# Interface chemistry of a minibinder against coenzyme PQQ synthesis D

## The starting design and its pose

The starting design is a helical minibinder of 88 residues that lays its third helix across coenzyme PQQ synthesis D from Acidobacteriaceae. Every structure and binding effect described here is computed rather than measured.

Target sequence: MNLDSVPRLSLGCRLHPGGEALLIPEGALNLKGPAREVLARLDGKRSIAEIAADLLGEFPGVPAELIQQDVLALLERMQQRGVIRYEP

Starting binder sequence: SAAERIIDEGLEILRADKLAEVRRRGVSEEAFDRFLRELREEPLALGRRLGVRDELDQDMFRLRIRLLIYKEFAEWLERAVAAVRGAQ

Here is the predicted structure of the unmutated complex.
């Protein structure tokens, strides 16, 4: 997975509409902080770089490289849990 | 602790990133260093409340802390600049 990867939620996974949770076949995974905002941007069309750029529009002054690294690490963890997939 | 390391690293990066802007806006380095010391307490309390346990928790926390401390800095800087201008 890298900045050019195009992530999406795995089948059977979706954001809870009213809360800080990701719904998965095994139940619910609690989300902390802006992880919900990252996962809401997984549309299977935008790369990780594009998702990070969209987030930065709401938080001016944050270095792009730091947010890109933080989002990559988060999505790699979630991919290890089987809750996201990505195109090479 | 992992939460403390994430917070302290984030504050060090913020300080290095923003020191020139603080100087350019006419705000003292002493005021900035005091702000950073005071700012540290809220993220620490948040880390204790949320529980930062596994590596996924840490990745979510890192992103949250990044956005939090940059937002708090931007709001503080505008107040600090206004205070300097009001004293002239």
């Amino acid at each position: 997975m890298n900045l050019d990867s195009v992530p999406r939620l795995s089948l059977g996974c979706r954001l809870h509409p009213g809360g800080e949770a990701l719904l998965i076949p095994e139940g619910a995974l609690n989300l902390k902080g802006p992880a919900r905002e990252v996962l809401a941007r997984l549309d299977g069309k935008r790369s990780i770089a594009e998702i990070a750029a969209d987030l930065l529009g709401e938080f001016p002054g944050v270095p792009a490289e730091l947010i890109q690294q933080d989002v990559l690490a988060l999505l790699e963890r979630m991919q290890q849990r089987g809750v996201i997939r990505y195109e090479p | 602790s992992a939460a403390e390391r994430i917070i302290d690293e984030g504050l060090e990066i913020l300080r290095a990133d923003k020191l020139a802007e603080v100087r350019r806006r006419g705000v003292s380095e002493e005021a900035f260093d005091r702000f950073l010391r005071e700012l540290r307490e809220e993220p620490l309390a948040l880390g204790r409340r949320l529980g930062v346990r596994d590596e996924l928790d840490q990745d979510m926390f890192r992103l949250r802390i990044r956005l939090l401390i940059y937002k708090e800095f931007a709001e503080w800087l505008e107040r600090a600049v206004a205070a300097v201008r009001g004293a002239q």

Near the beginning of helix 3, the binder's acidic residues form salt bridges: D54 with target R81, E55 and D59 with target R77, and D57 with target K32. Among them, binder L56 nestles against target L29, R77, M78 and R81. Further along, binder M60, L63, R64 and L67 cover the target stretch from L31 to A35, while binder R66 pairs with target D70. Binder Y70 rests on a target loop at the far end.

Each mutant is made from, and compared with, the best design so far, called the baseline.

## The contact face of helix 3

The first mutant changes Y to V at position 70, and predicted binding is greatly reduced. The tyrosine lies against target V62 and P63, whereas the valine mutant cannot be placed on the target with confidence. A short, branched side chain probably fails to reach this loop, and valine is also a mediocre helix former.

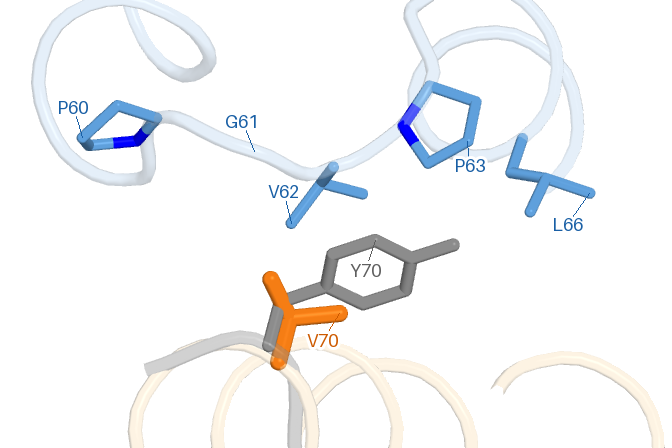
Y to V at position 70 near target V62, P63 and L66, with the old side chain in gray, the new one in orange and target residues in blue. Throughout, dashed lines are the polar contacts of just the one model drawn; the text counts only contacts that most of the models share.

The next mutant combines L to V at position 56, D to T at position 59, M to E at position 60 and R to L at position 64. It is a far poorer predicted binder, with no reliable pose. The original residues span the target surface from R77 and M78 to K32 and P34. Shortening the leucine and putting a charge in place of the methionine could both weaken nonpolar packing, but no single mutation can be blamed.

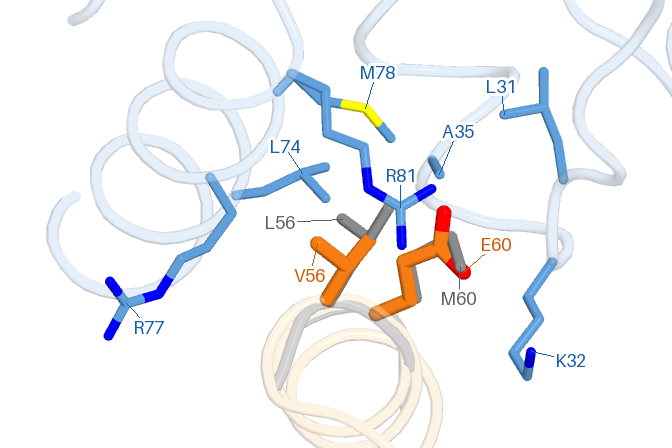
M to E at position 60 and L to V at position 56, with target L31, K32, A35, R77, M78 and R81.

Changing E to K at position 21, E to P at position 55, M to Q at position 60 and G to A at position 86 is computed to be unfavorable. Binder P55 still touches target R77 but gives up the salt bridge. Binder Q60 keeps the methionine's neighbors and adds a hydrogen bond to the backbone of target K32, while positions 21 and 86 make no lasting contact. The mutant does not reveal which change is responsible.

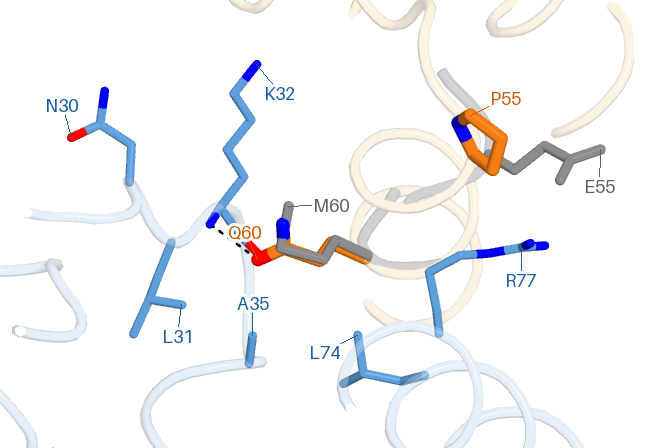
M to Q at position 60 and E to P at position 55, with target L31, K32, A35 and R77.

## The surfaces around target R77, P34 and D70

With D to Y at position 59, predicted binding is reduced. The aspartate touches target A73 and L74 and forms a salt bridge with target R77. Tyrosine lies against the same residues without the charge pairing, and its large ring may be an awkward fit on this helical surface.

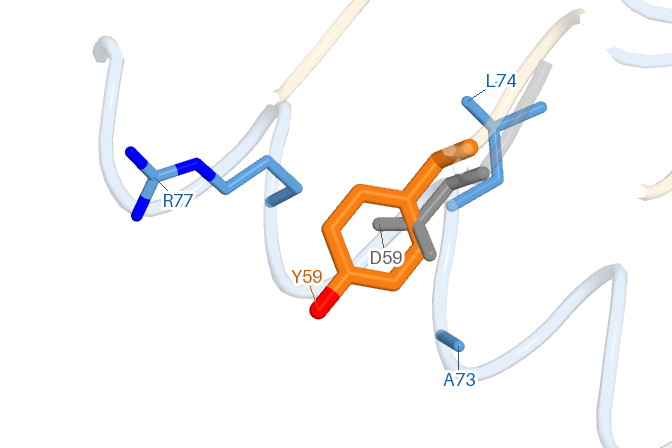
D to Y at position 59, beside target A73, L74 and R77.

Mutating D to I at position 59 leaves predicted binding essentially unchanged, and the starting design remains the baseline. Isoleucine also trades the salt bridge for packing against target A73, L74 and R77. The charge pair thus appears replaceable, perhaps because a compact hydrophobic group can make up for it.

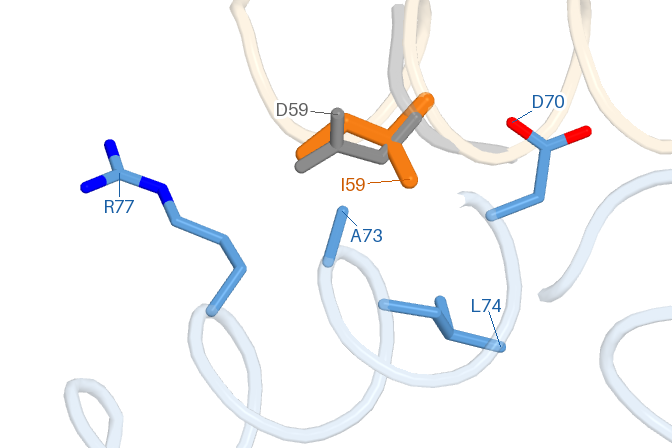
D to I at position 59, beside target D70, A73, L74 and R77.

The mutant with R to H at position 64 is a better predicted binder and becomes the baseline. Histidine sits on target G33 and P34, as arginine does, and new contacts appear between binder R66 and target D70 and between binder L67 and target V62. A compact ring may suit the shallow glycine and proline surface, and removing a positive charge near target K32 may also help.

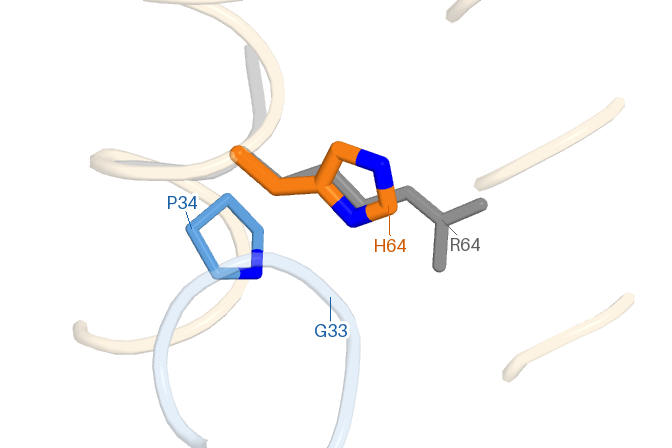
R to H at position 64, facing target G33 and P34.

On this baseline, D to M at position 59 is computed to be strongly unfavorable. Methionine loses the salt bridge and touches target A73, L74 and R77, just as tyrosine and isoleucine do. The contacts therefore do not explain why these substitutions fare so differently. Side-chain shape or the changed baseline may matter.

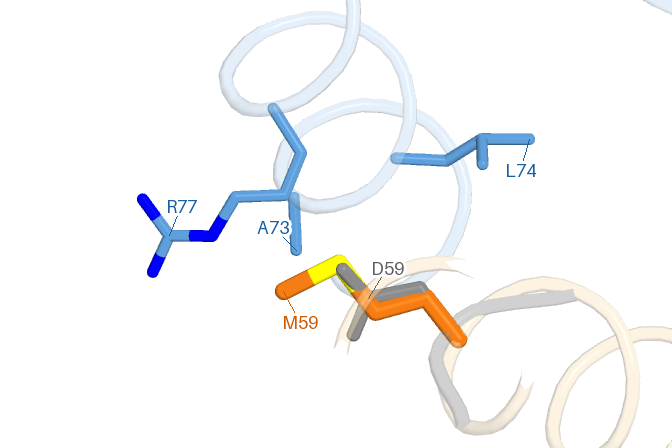
D to M at position 59, beside target A73, L74 and R77.

Predicted binding is about the same after R to K at position 66, which is not retained. Lysine preserves both the packing against target L66 and D70 and the salt bridge with the latter. Either long, cationic side chain seems able to do this job.

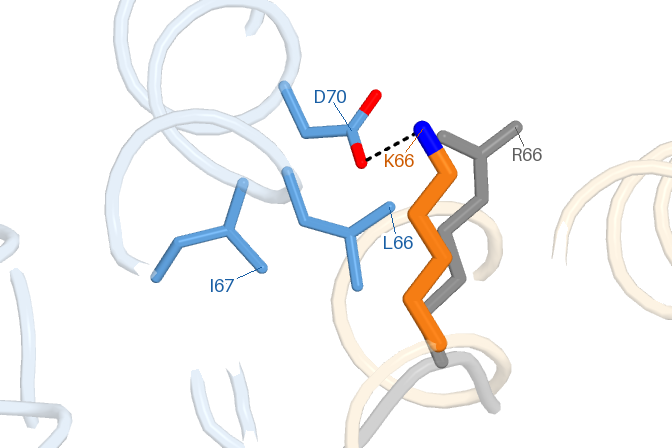
R to K at position 66, with target L66, I67 and D70.

A mutant carrying L to Q at position 56 is far inferior by the score. Leucine fills the space among target L29, R77, M78 and R81, but glutamine reaches only R77. The salt bridge from binder D54 to target R81 also disappears. Although arginines border this site, their aliphatic stems join the target's leucine and methionine in a nonpolar lining that probably suits an amide poorly.

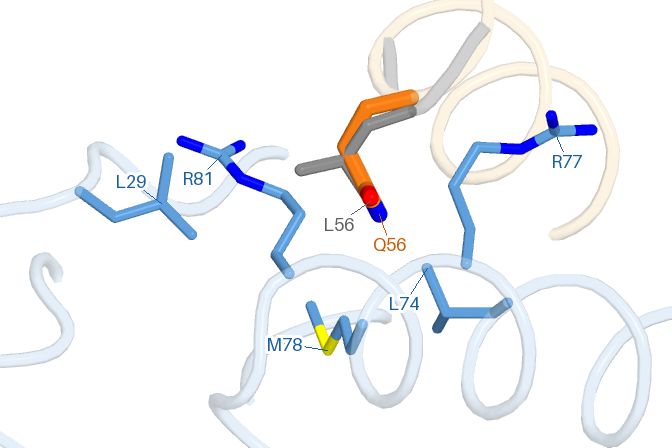
L to Q at position 56, among target L29, L74, R77, M78 and R81.

Introduced alone, E to P at position 55 improves predicted binding and is carried forward. Proline stays in contact with target R77, though the glutamate's salt bridge is lost. As no contact is gained, the benefit may be conformational. Position 55 begins helix 3, where proline can restrict the backbone without breaking a helical hydrogen bond. Its presence in an earlier, unfavorable combination shows how grouped mutations can conceal a useful one.

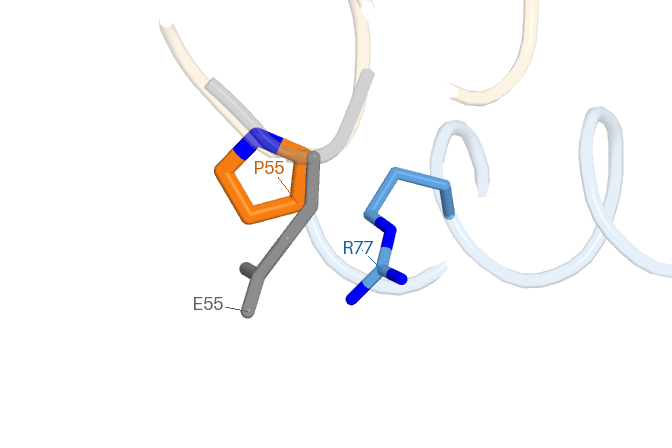
E to P at position 55, next to target R77.

Changing R to N at position 66 has no clear effect on predicted binding, so the baseline stands. Asparagine keeps the contact with target L66 and replaces the salt bridge to target D70 with a hydrogen bond. Binder I13 and Y70 now also touch target L66. A positive charge appears unnecessary at this position.

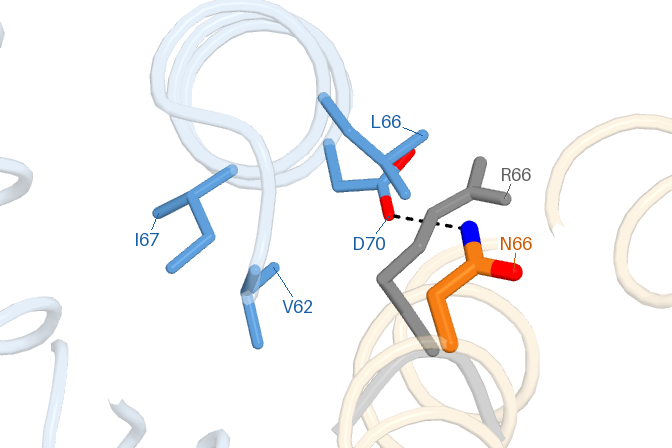
R to N at position 66, with target V62, L66, I67 and D70.

The mutation R to H at position 66 is computed to be favorable and joins the baseline. Like asparagine, histidine hydrogen bonds to target D70 and lets binder I13 and Y70 meet target L66. Its ring also lies against target D70, and binder L63 gains contact with target I67, although binder R62 draws away from target D70. A plausible reading is that histidine combines a polar partner for the aspartate with a shape that lets the helices fit more closely.

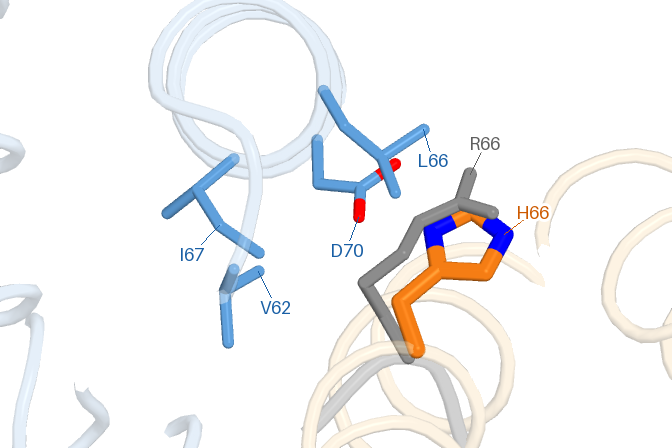
R to H at position 66, with target V62, L66, I67 and D70.

Together, L to A at position 56, D to E at position 59, R to W at position 62 and L to Y at position 63 sharply reduce predicted binding. No dependable pose is obtained. Alanine removes most of the side chain that meets target M78, and tyrosine may crowd the site that binder L63 occupies against target P34, I67 and D70. Glutamate lengthens the partner of target R77, and tryptophan adds bulk where arginine only grazes target D70. These effects cannot be separated.

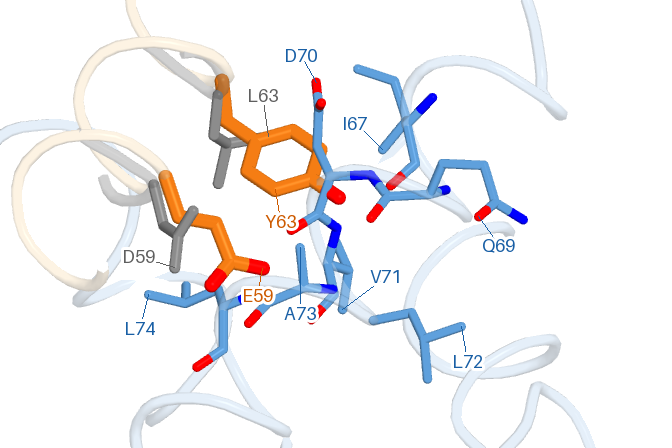
L to Y at position 63 and D to E at position 59, superimposed on the earlier design's pose near target I67, D70, A73 and L74.

## The supporting helices and the edge of the interface

With A to E at position 20, predicted binding is effectively unchanged and the baseline is kept. This position lies on helix 1, and neither side chain makes persistent contact with the target.

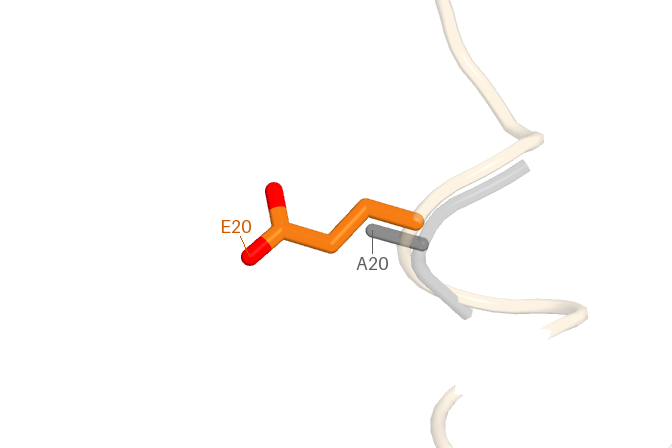
A to E at position 20, with no target residue near enough to be drawn.

Another mutant joins A to E at position 20 with P to G at position 43, A to R at position 45 and I to V at position 69. It is superior by the score, and all four mutations are carried forward. None of these residues engages the target steadily, before or after, and the only interface change is that binder L50 stops packing against target K32. The contacts do not account for the gain, which might arise from how the binder's own helices settle together.

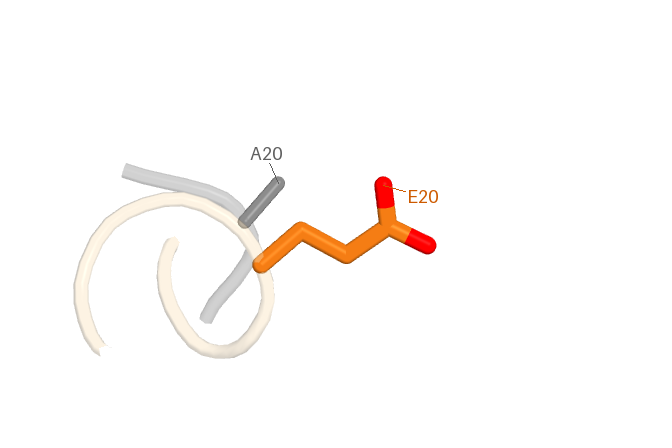
A to E at position 20 in the combined mutant, with no target residue within drawing range.

The mutant with I to F at position 13 is neither a better nor a poorer predicted binder, and it is set aside. Both side chains reach from helix 1 to target L66. The larger ring finds no further partner, suggesting that this peripheral site tolerates extra bulk without rewarding it.

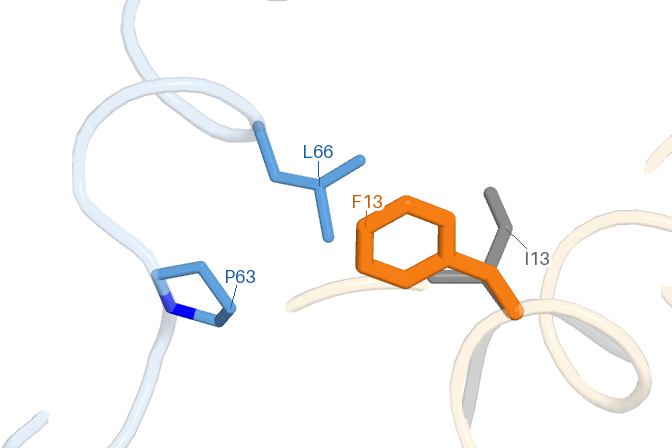
I to F at position 13, near target P63 and L66.

## The target loop around K32

On its own, M to Q at position 60 leaves predicted binding about the same, and methionine is kept. Glutamine maintains the contacts with target L31, K32 and A35 and adds a hydrogen bond to the backbone of K32, which may offset its lower hydrophobicity. Neither this mutation nor the proline at position 55 is unfavorable alone. Their earlier combination may therefore have suffered from the changes at positions 21 and 86, from interplay among mutations, or from its different background.

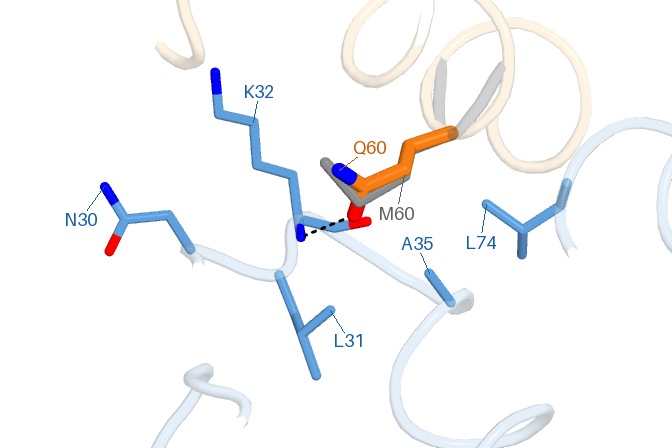
M to Q at position 60, with target N30, L31, K32, A35 and L74.

## The interface as a whole

The best design carries E to P at position 55, R to H at positions 64 and 66, and the jointly introduced A to E at position 20, P to G at position 43, A to R at position 45 and I to V at position 69. It is a far better predicted binder than the starting design, and its interface is modelled with confidence.

Final binder sequence: SAAERIIDEGLEILRADKLEEVRRRGVSEEAFDRFLRELREEGLRLGRRLGVRDPLDQDMFRLHIHLLVYKEFAEWLERAVAAVRGAQ

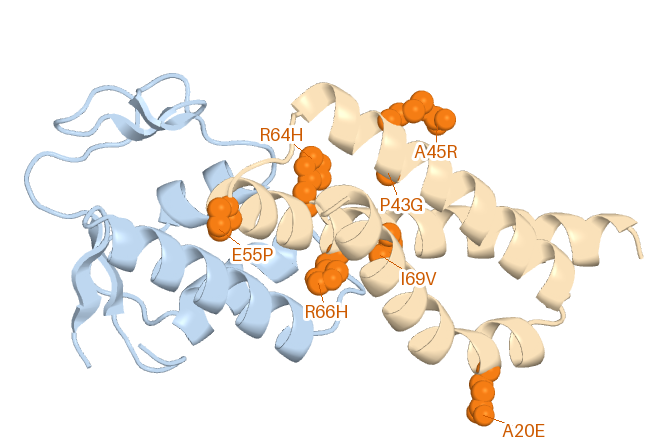
The whole final complex, with the target in pale blue, the binder in pale orange and side chains that differ from the start as orange spheres.

The predictions favor a helix anchored by leucine at position 56, in the nonpolar site beside target R77 and R81, and by tyrosine at position 70, on target V62 and P63. Between them, methionine or glutamine at position 60 covers the target K32 loop. Binder L63 and L67 meet target P34 and I67, and binder D54 and D57 pair with target R81 and K32, although none of these binder residues is tested alone.

Histidine is preferred to arginine at position 64, over target G33 and P34, and at position 66, where it hydrogen bonds to target D70. Proline is favored at the start of the helix, position 55. Aspartate remains a sound choice at position 59, where isoleucine is tolerated but tyrosine and methionine are not. The predictions also argue against a polar side chain at position 56, a small one at position 70, and the replacement of several central contact residues at once.